A nanobody against a Bifidobacterium thiamine-binding protein domain

The surface this nanobody covers is a patchwork of helices, loops and strand, rich in acidic side chains, with an arginine, a lysine and a few nonpolar residues among them. It belongs to a thiamine-binding protein domain-containing protein from Bifidobacterium. All structures and binding changes described here are computational predictions, not experimental observations.

Target sequence: MNESKQINRNAVRQEVPTDPETGKPYINTVAAVAIAPSGVGAELSEYVSQAVAVIRDSGLPNETNAMFTNIEGDLDDVLRVVRDATMKLAEQGYRTGVTLKLDIRPGFSGQLTEKSKLVDELLAE

Starting nanobody: QLQLVESGGGLVQAGGSMRLSCAASRNIYYSVVGWHRQAPGKQRELVAKIYDTETEYADSVKGRFTISRDNTKNTVYLQMNSLKVEDTAVYYCAAYERPDIKKYWGQGTQVTVSS

This is the structural model for those sequences.
Amino acid sequence: MNESKQINRNAVRQEVPTDPETGKPYINTVAAVAIAPSGVGAELSEYVSQAVAVIRDSGLPNETNAMFTNIEGDLDDVLRVVRDATMKLAEQGYRTGVTLKLDIRPGFSGQLTEKSKLVDELLAE
Amino acid sequence: QLQLVESGGGLVQAGGSMRLSCAASRNIYYSVVGWHRQAPGKQRELVAKIYDTETEYADSVKGRFTISRDNTKNTVYLQMNSLKVEDTAVYYCAAYERPDIKKYWGQGTQVTVSS
């Protein structure tokens, strides 16, 4: 009786690249972020757009949909952009809610569009 | 697409000061921005760069040059003090955008230090 189970728990581990301009590790990150104030009522979209503008003007790849603005970049850059977008509302004195999901994949790039591109291709047959 | 325009160069006597400006056509706050220089017959070399709050300087300019920026104007500065004849070069502004690892260059501004 011969059973061969090969589970390579390191199959998805990648060598961490170094950013040539900073000398630091480049930790590729995709983030989904929603930033909104509490208690502003009907004018919610005006305040949300201020925070989204910071993300959109950051120079990082980004996409905005009905619920989230997605961004991709080095982890430090992504977090700086999120912090600065949050500050746009918080420094005006608003109670501010932030929902943030990070998908951190060192050694990868172009992940912002990868999953949806594959799904689109599969659904088109 | 990103355009960088240097200004502030010219002729200055040794021991003098000069400030260079690099105006960007869009937000470069999250970019690595730096100054490089190229003297006649030499390779372009890094002079100073800034990323977030971190700065880096070539050994030859430490203590004499200061890089800074004004994010409200999309502008990066190089303050050059105690200038020496060996600082004579064309100074270029560069911005390095991530994650595409793409570097943009200005057309340069001449700095000439006379003895």

Numbering runs sequentially along each chain, without an antibody scheme. Target residues are marked "target"; all others belong to the binder. Each trial is compared with the parent sequence, the best design so far.

Q: Trial 1 combines Y30W, D52L and R98L. Y30 in CDR1 rests against target S58, R80 and V81 and hydrogen-bonds to target D84. D52 in CDR2 forms a salt bridge with target R80, as R98 in CDR3 does with target D19, D74 and D77. What happens?

A: The edits are predicted to destabilize the complex greatly and are dropped. No reliable bound arrangement emerges. Replacing charged partners with leucines is a plausible cause, though the tryptophan may contribute.

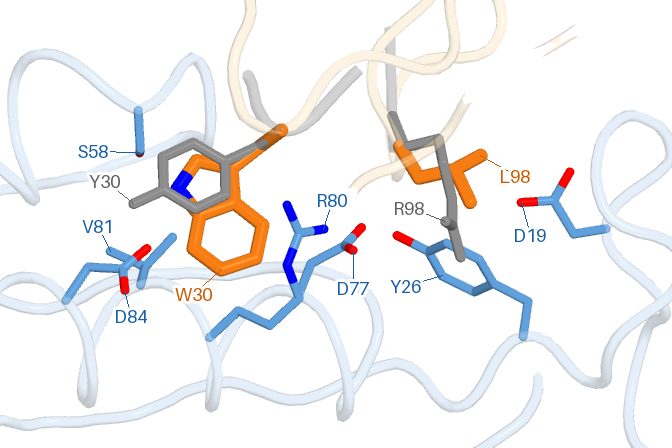
Y30W and R98L overlaid on the parent's pose, with old side chains gray, new ones orange, and target residues, including D19, D77 and R80, blue. Only one of the repeated predictions is pictured each time, with dashes for its possible hydrogen bonds; the text follows the consensus of the predictions, so the two can differ.

Q: Trial 2 makes Y29F, Y30A and D52E. Y29 only grazes target R80 and D84, which Y30 engages closely, and D52 pairs with target R80. How does binding respond?

A: Binding is predicted to be severely impaired, so the parent sequence stays. The binder's placement becomes uncertain. Losing the Y30 ring may matter most, but that edit is not isolated.

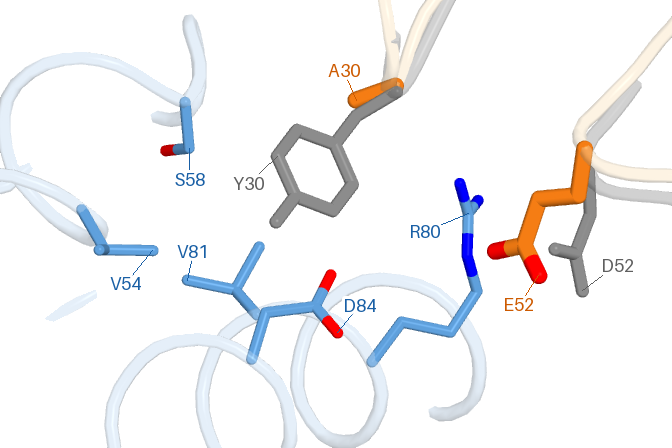
Y30A and D52E overlaid on the parent's pose, near target S58, R80, V81 and D84.

Q: Trial 3 makes P99I in CDR3, where proline lies against target Y26 and P61. What is the effect?

A: This edit is predicted to stabilize the complex and is carried forward. I99 contacts target P61 and E72. Elsewhere, K49 gains a salt bridge with target E21, Y51 meets target K24 and R98 hydrogen-bonds to the backbone of target P25, while V32 leaves target E21. Isoleucine may offer more nonpolar surface and free the loop to settle.

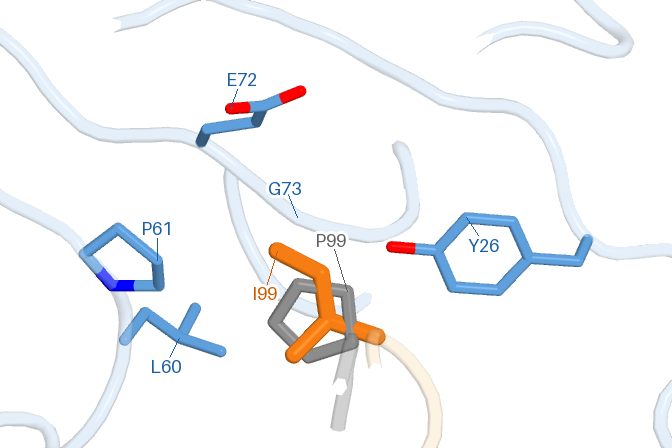
P99I beside target Y26, P61 and E72.

Q: Trial 4 makes T53E in CDR2, where threonine has no lasting target contact. What does the charge do?

A: Predicted binding is essentially unchanged, and the edit is not kept. E53 finds no steady partner either, which probably explains the result.

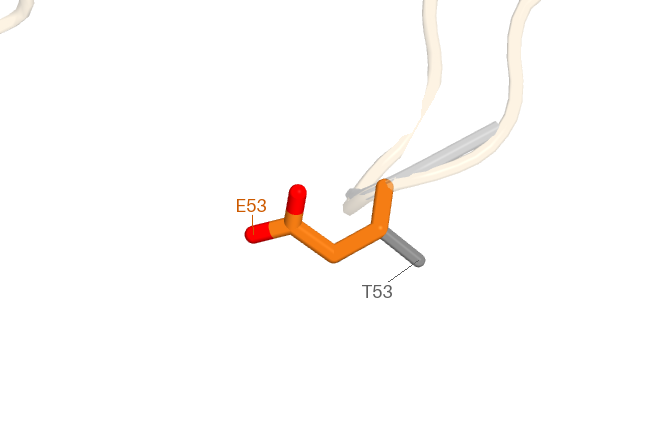
T53E, with no target residue close enough to draw.

Q: Trial 5 makes Y96R in CDR3. The tyrosine lies against target D19 and E21 and hydrogen-bonds to the former. How does arginine compare?

A: It is predicted to impair binding and is dropped. R96 forms salt bridges with both acids, but those from K49 to target E21 and from R98 to target D77 disappear. The added charge may compete with its neighbors while sacrificing the ring's packing.

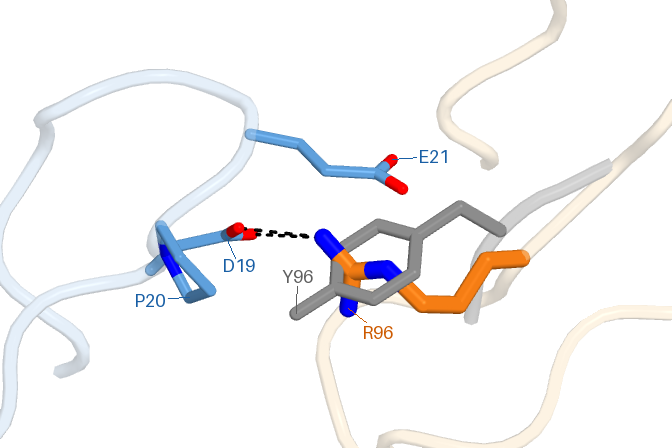
Y96R beside target D19, P20 and E21.

Q: Trial 6 combines D52Y, R98K and K103R. D52 pairs with target R80, R98 with target D19, D74 and D77, and K103 in CDR3 with target E21. What follows?

A: The set is predicted to improve binding, and all three edits enter the parent sequence. Y52 lies against target R80 and hydrogen-bonds to target D77. K98 keeps the bridges to target D74 and D77, and R103 the one to target E21. Framework R69 no longer sits near the like charge of target R80. The new hydrogen bond and reduced repulsion may help, but this trial alone cannot assign credit.

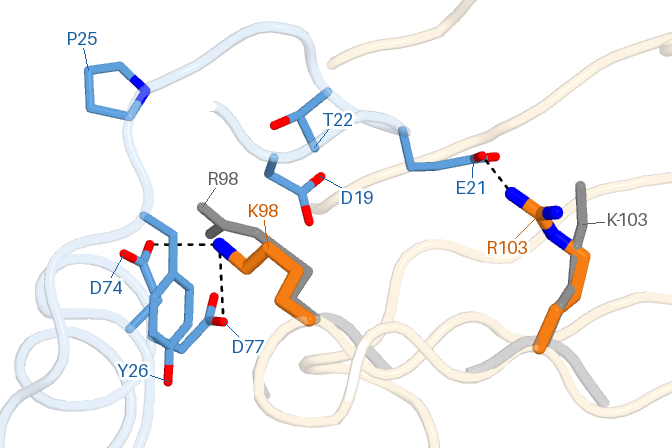
R98K and K103R with target D19, E21, D74 and D77.

Q: Trial 7 makes Y51P, Y52V and Y96W. Y51 and Y52 both hydrogen-bond to target D77 and touch target T22 and R80, respectively. Y96 contacts target D19 and E21. What is the result?

A: A large destabilization is predicted, and the edits are discarded. No dependable pose is found. Neither proline nor valine can replace a tyrosine's hydrogen bond, and proline may distort CDR2, though the causes cannot be separated.

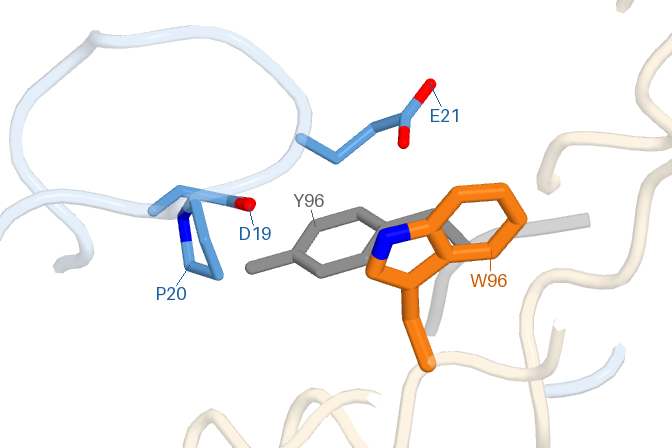
Y96W near target D19, P20 and E21.

Q: Trial 8 makes Y96N alone, at the tyrosine contacting target D19 and E21. How does a small polar side chain fare?

A: It is predicted to impair binding sharply, so Y96 stays. N96 touches target E21 but loses target D19, and K49 loses its salt bridge. K98 gains a bridge to target D19 at the expense of packing, and I101 reaches target P20. Together with Y96R, this suggests the site prefers tyrosine's combination of ring and hydroxyl.

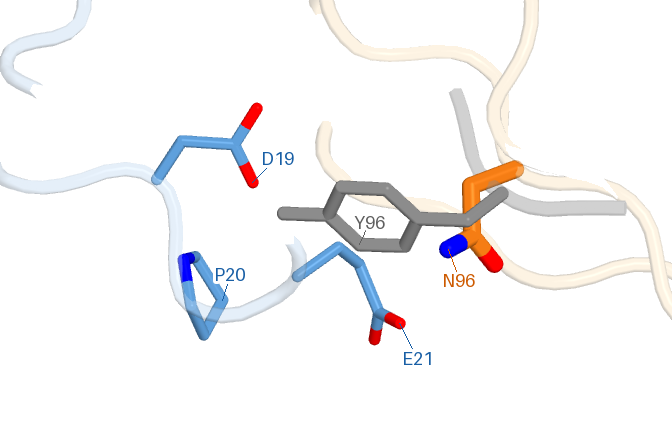
Y96N beside target D19, P20 and E21.

Q: Trial 9 makes Y52D, restoring the starting residue where tyrosine contacts target D77 and R80. What does the reversal do?

A: It is predicted to destabilize the complex, and Y52 is retained. D52 recovers the salt bridge with target R80, but the hydrogen bond to target D77 goes and R69 again lies near that arginine. This isolates a benefit of Y52, probably from engaging both target residues while easing repulsion.

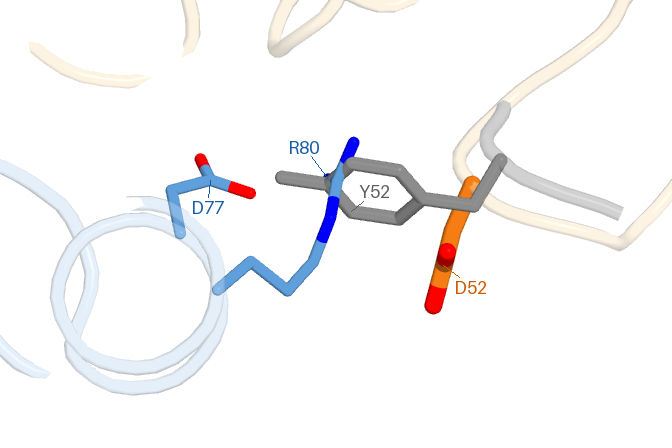
Y52D with target D77 and R80.

Q: Trial 10 combines Y30I, Y51K and K98N. Y30 contacts target S58, R80, V81 and D84, Y51 contacts target T22 and D77, and K98 bridges target D74 and D77. How does the complex respond?

A: It is predicted to be strongly destabilized, and nothing is kept. The binder shifts, with I30 against target L60 and D77, K51 paired with target D77, and N98 touching target D74. V32 and K49 lose target E21. The new contacts apparently cannot replace the old network.

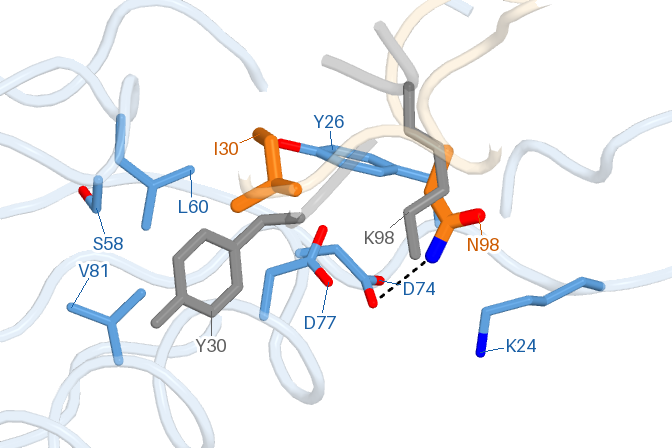
K98N and Y30I with target Y26, L60, D74 and D77.

Q: Trial 11 makes R26Q, N27K and Y52W. In CDR1, R26 brushes target G59 and N27 hydrogen-bonds to the backbone of target D57. Y52 contacts target D77 and R80. What happens?

A: These edits are predicted to impair binding greatly and are dropped. Q26 has no steady partner, K27 pairs with target D57, and W52 contacts target D77, R80 and V81. The binder moves, taking Y30 off target S58, R80 and V81 and onto target G59 and L60. That displacement may outweigh the gains.

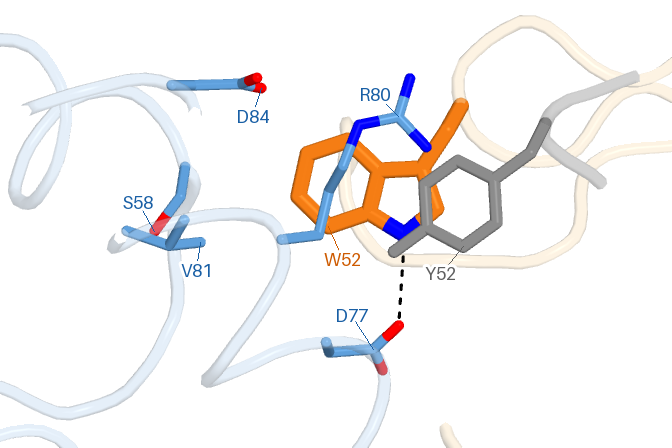
Y52W near target D77, R80 and V81.

Q: Trial 12 combines N27S, Y30F and Y96H. The old residues hydrogen-bond to target D57, D84 and D19, respectively. How do these related side chains fare?

A: The prediction is a severely destabilized complex, so the parent sequence stands. No trustworthy pose is available to explain it. Phenylalanine lacks the hydroxyl, and serine and histidine are shorter than their predecessors, so several hydrogen bonds may fail together.

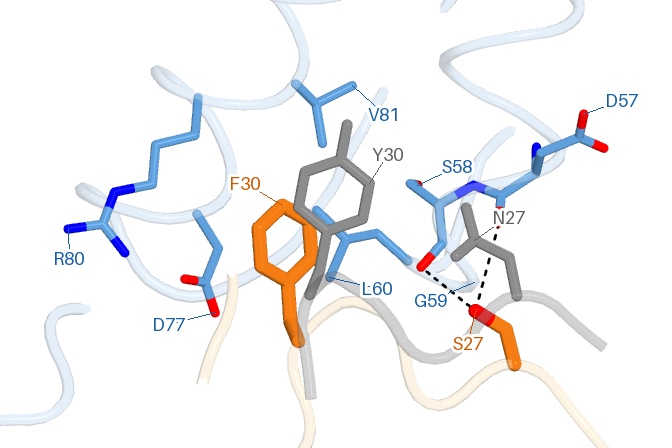
Y30F and N27S near target D57, S58, R80 and V81.

Q: Trial 13 makes Y52G, E54D and I99V. Y52 contacts target D77 and R80, E54 in CDR2 pairs with target K24, and I99 now rests on target Y26, P61 and E72. What does shortening them do?

A: It is predicted to impair binding heavily, and the edits are discarded. G52 scarcely reaches target R80, D54 keeps its bridge, and V99 touches target P61 and G73. V32's packing and K49's salt bridge with target E21 are lost. Removing Y52 probably contributes, given trial 9.

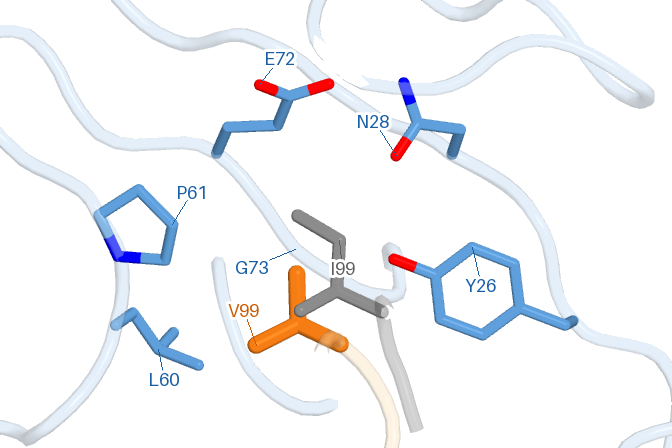
I99V with target Y26, P61, E72 and G73.

Q: Trial 14 makes N27K alone, at the asparagine bonded to the backbone of target D57. What is the effect?

A: Lysine is predicted to destabilize the complex greatly, so N27 stays. K27 lies against target D57 and S58 without the backbone hydrogen bond. That bond is also missing in trial 11, suggesting that it matters more here than opposite charge.

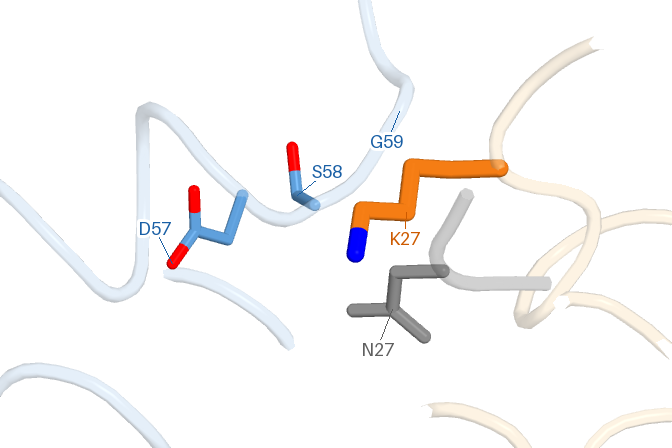
N27K beside target D57, S58 and G59.

Q: Trial 15 combines T53E, E97Q and R103Y. T53 has no steady partner, E97 in CDR3 grazes target G59, and R103 pairs with target E21. What follows?

A: The combination is predicted to improve binding and becomes the parent sequence. E53 bridges to target R80, Q97 still only grazes target G59, and Y103 packs against and hydrogen-bonds to target E21. Y29 gains a hydrogen bond to target R80, and I101 meets target P20. T53E is neutral in trial 4, so its bridge may depend on changed surroundings, such as Y52. No single edit can be credited.

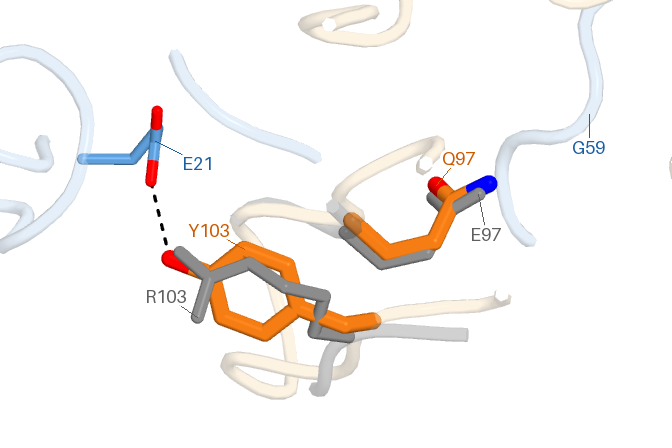
R103Y and E97Q with target E21 and G59.

Q: Trial 16 makes E53T, E54D and K98S. E53 pairs with target R80, E54 with target K24, and K98 with target D74 and D77. How does binding respond?

A: A large impairment is predicted, and the edits are dropped. T53 and D54 have no lasting contacts, while S98 touches target Y26 and hydrogen-bonds to target D77. Y29 and Y96 lose their hydrogen bonds. The combined loss of salt bridges is the likely cause.

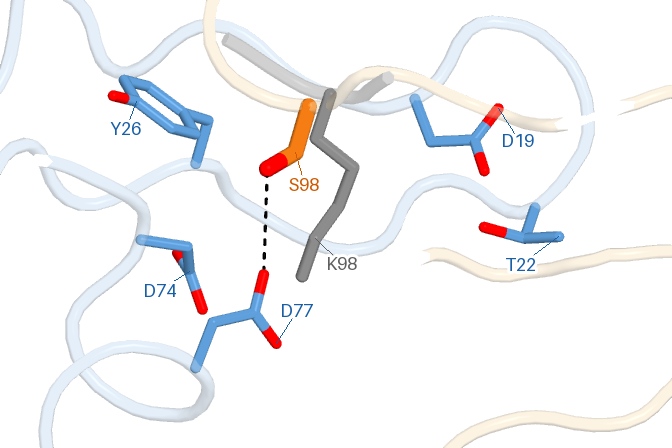
K98S near target Y26, D74 and D77.

The best design comes from trial 15 and is predicted to bind far better than the start, with a confidently modelled interface. It carries D52Y, T53E, E97Q, R98K, P99I and K103Y.

Final nanobody: QLQLVESGGGLVQAGGSMRLSCAASRNIYYSVVGWHRQAPGKQRELVAKIYYEETEYADSVKGRFTISRDNTKNTVYLQMNSLKVEDTAVYYCAAYQKIDIKYYWGQGTQVTVSS

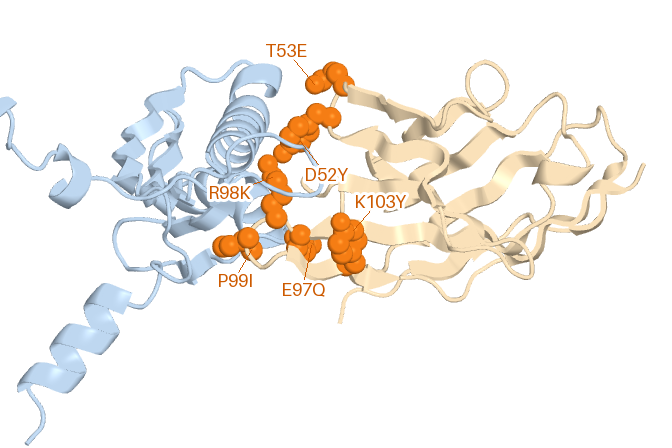
The whole final complex, with the target pale blue, the binder pale orange, and side chains that differ from the start as orange spheres.

Against this target, the predictions favor side chains that both pack and hydrogen-bond. Single edits support tyrosine at binder position 52 against target D77 and R80, tyrosine at 96 against target D19 and E21, and asparagine at 27 for the backbone of target D57. They also favor nonpolar isoleucine over proline at 99, beside target P61.

Grouped edits give less direct support for tyrosines at 30, 51 and 103, a long positive side chain at 98 facing target D74 and D77, and glutamates at 53 and 54 facing target R80 and K24. The predictions argue against shrinking several of these side chains together, and against trading the hydrogen bonds at 27, 52 or 96 for a charge merely because an opposite charge lies nearby.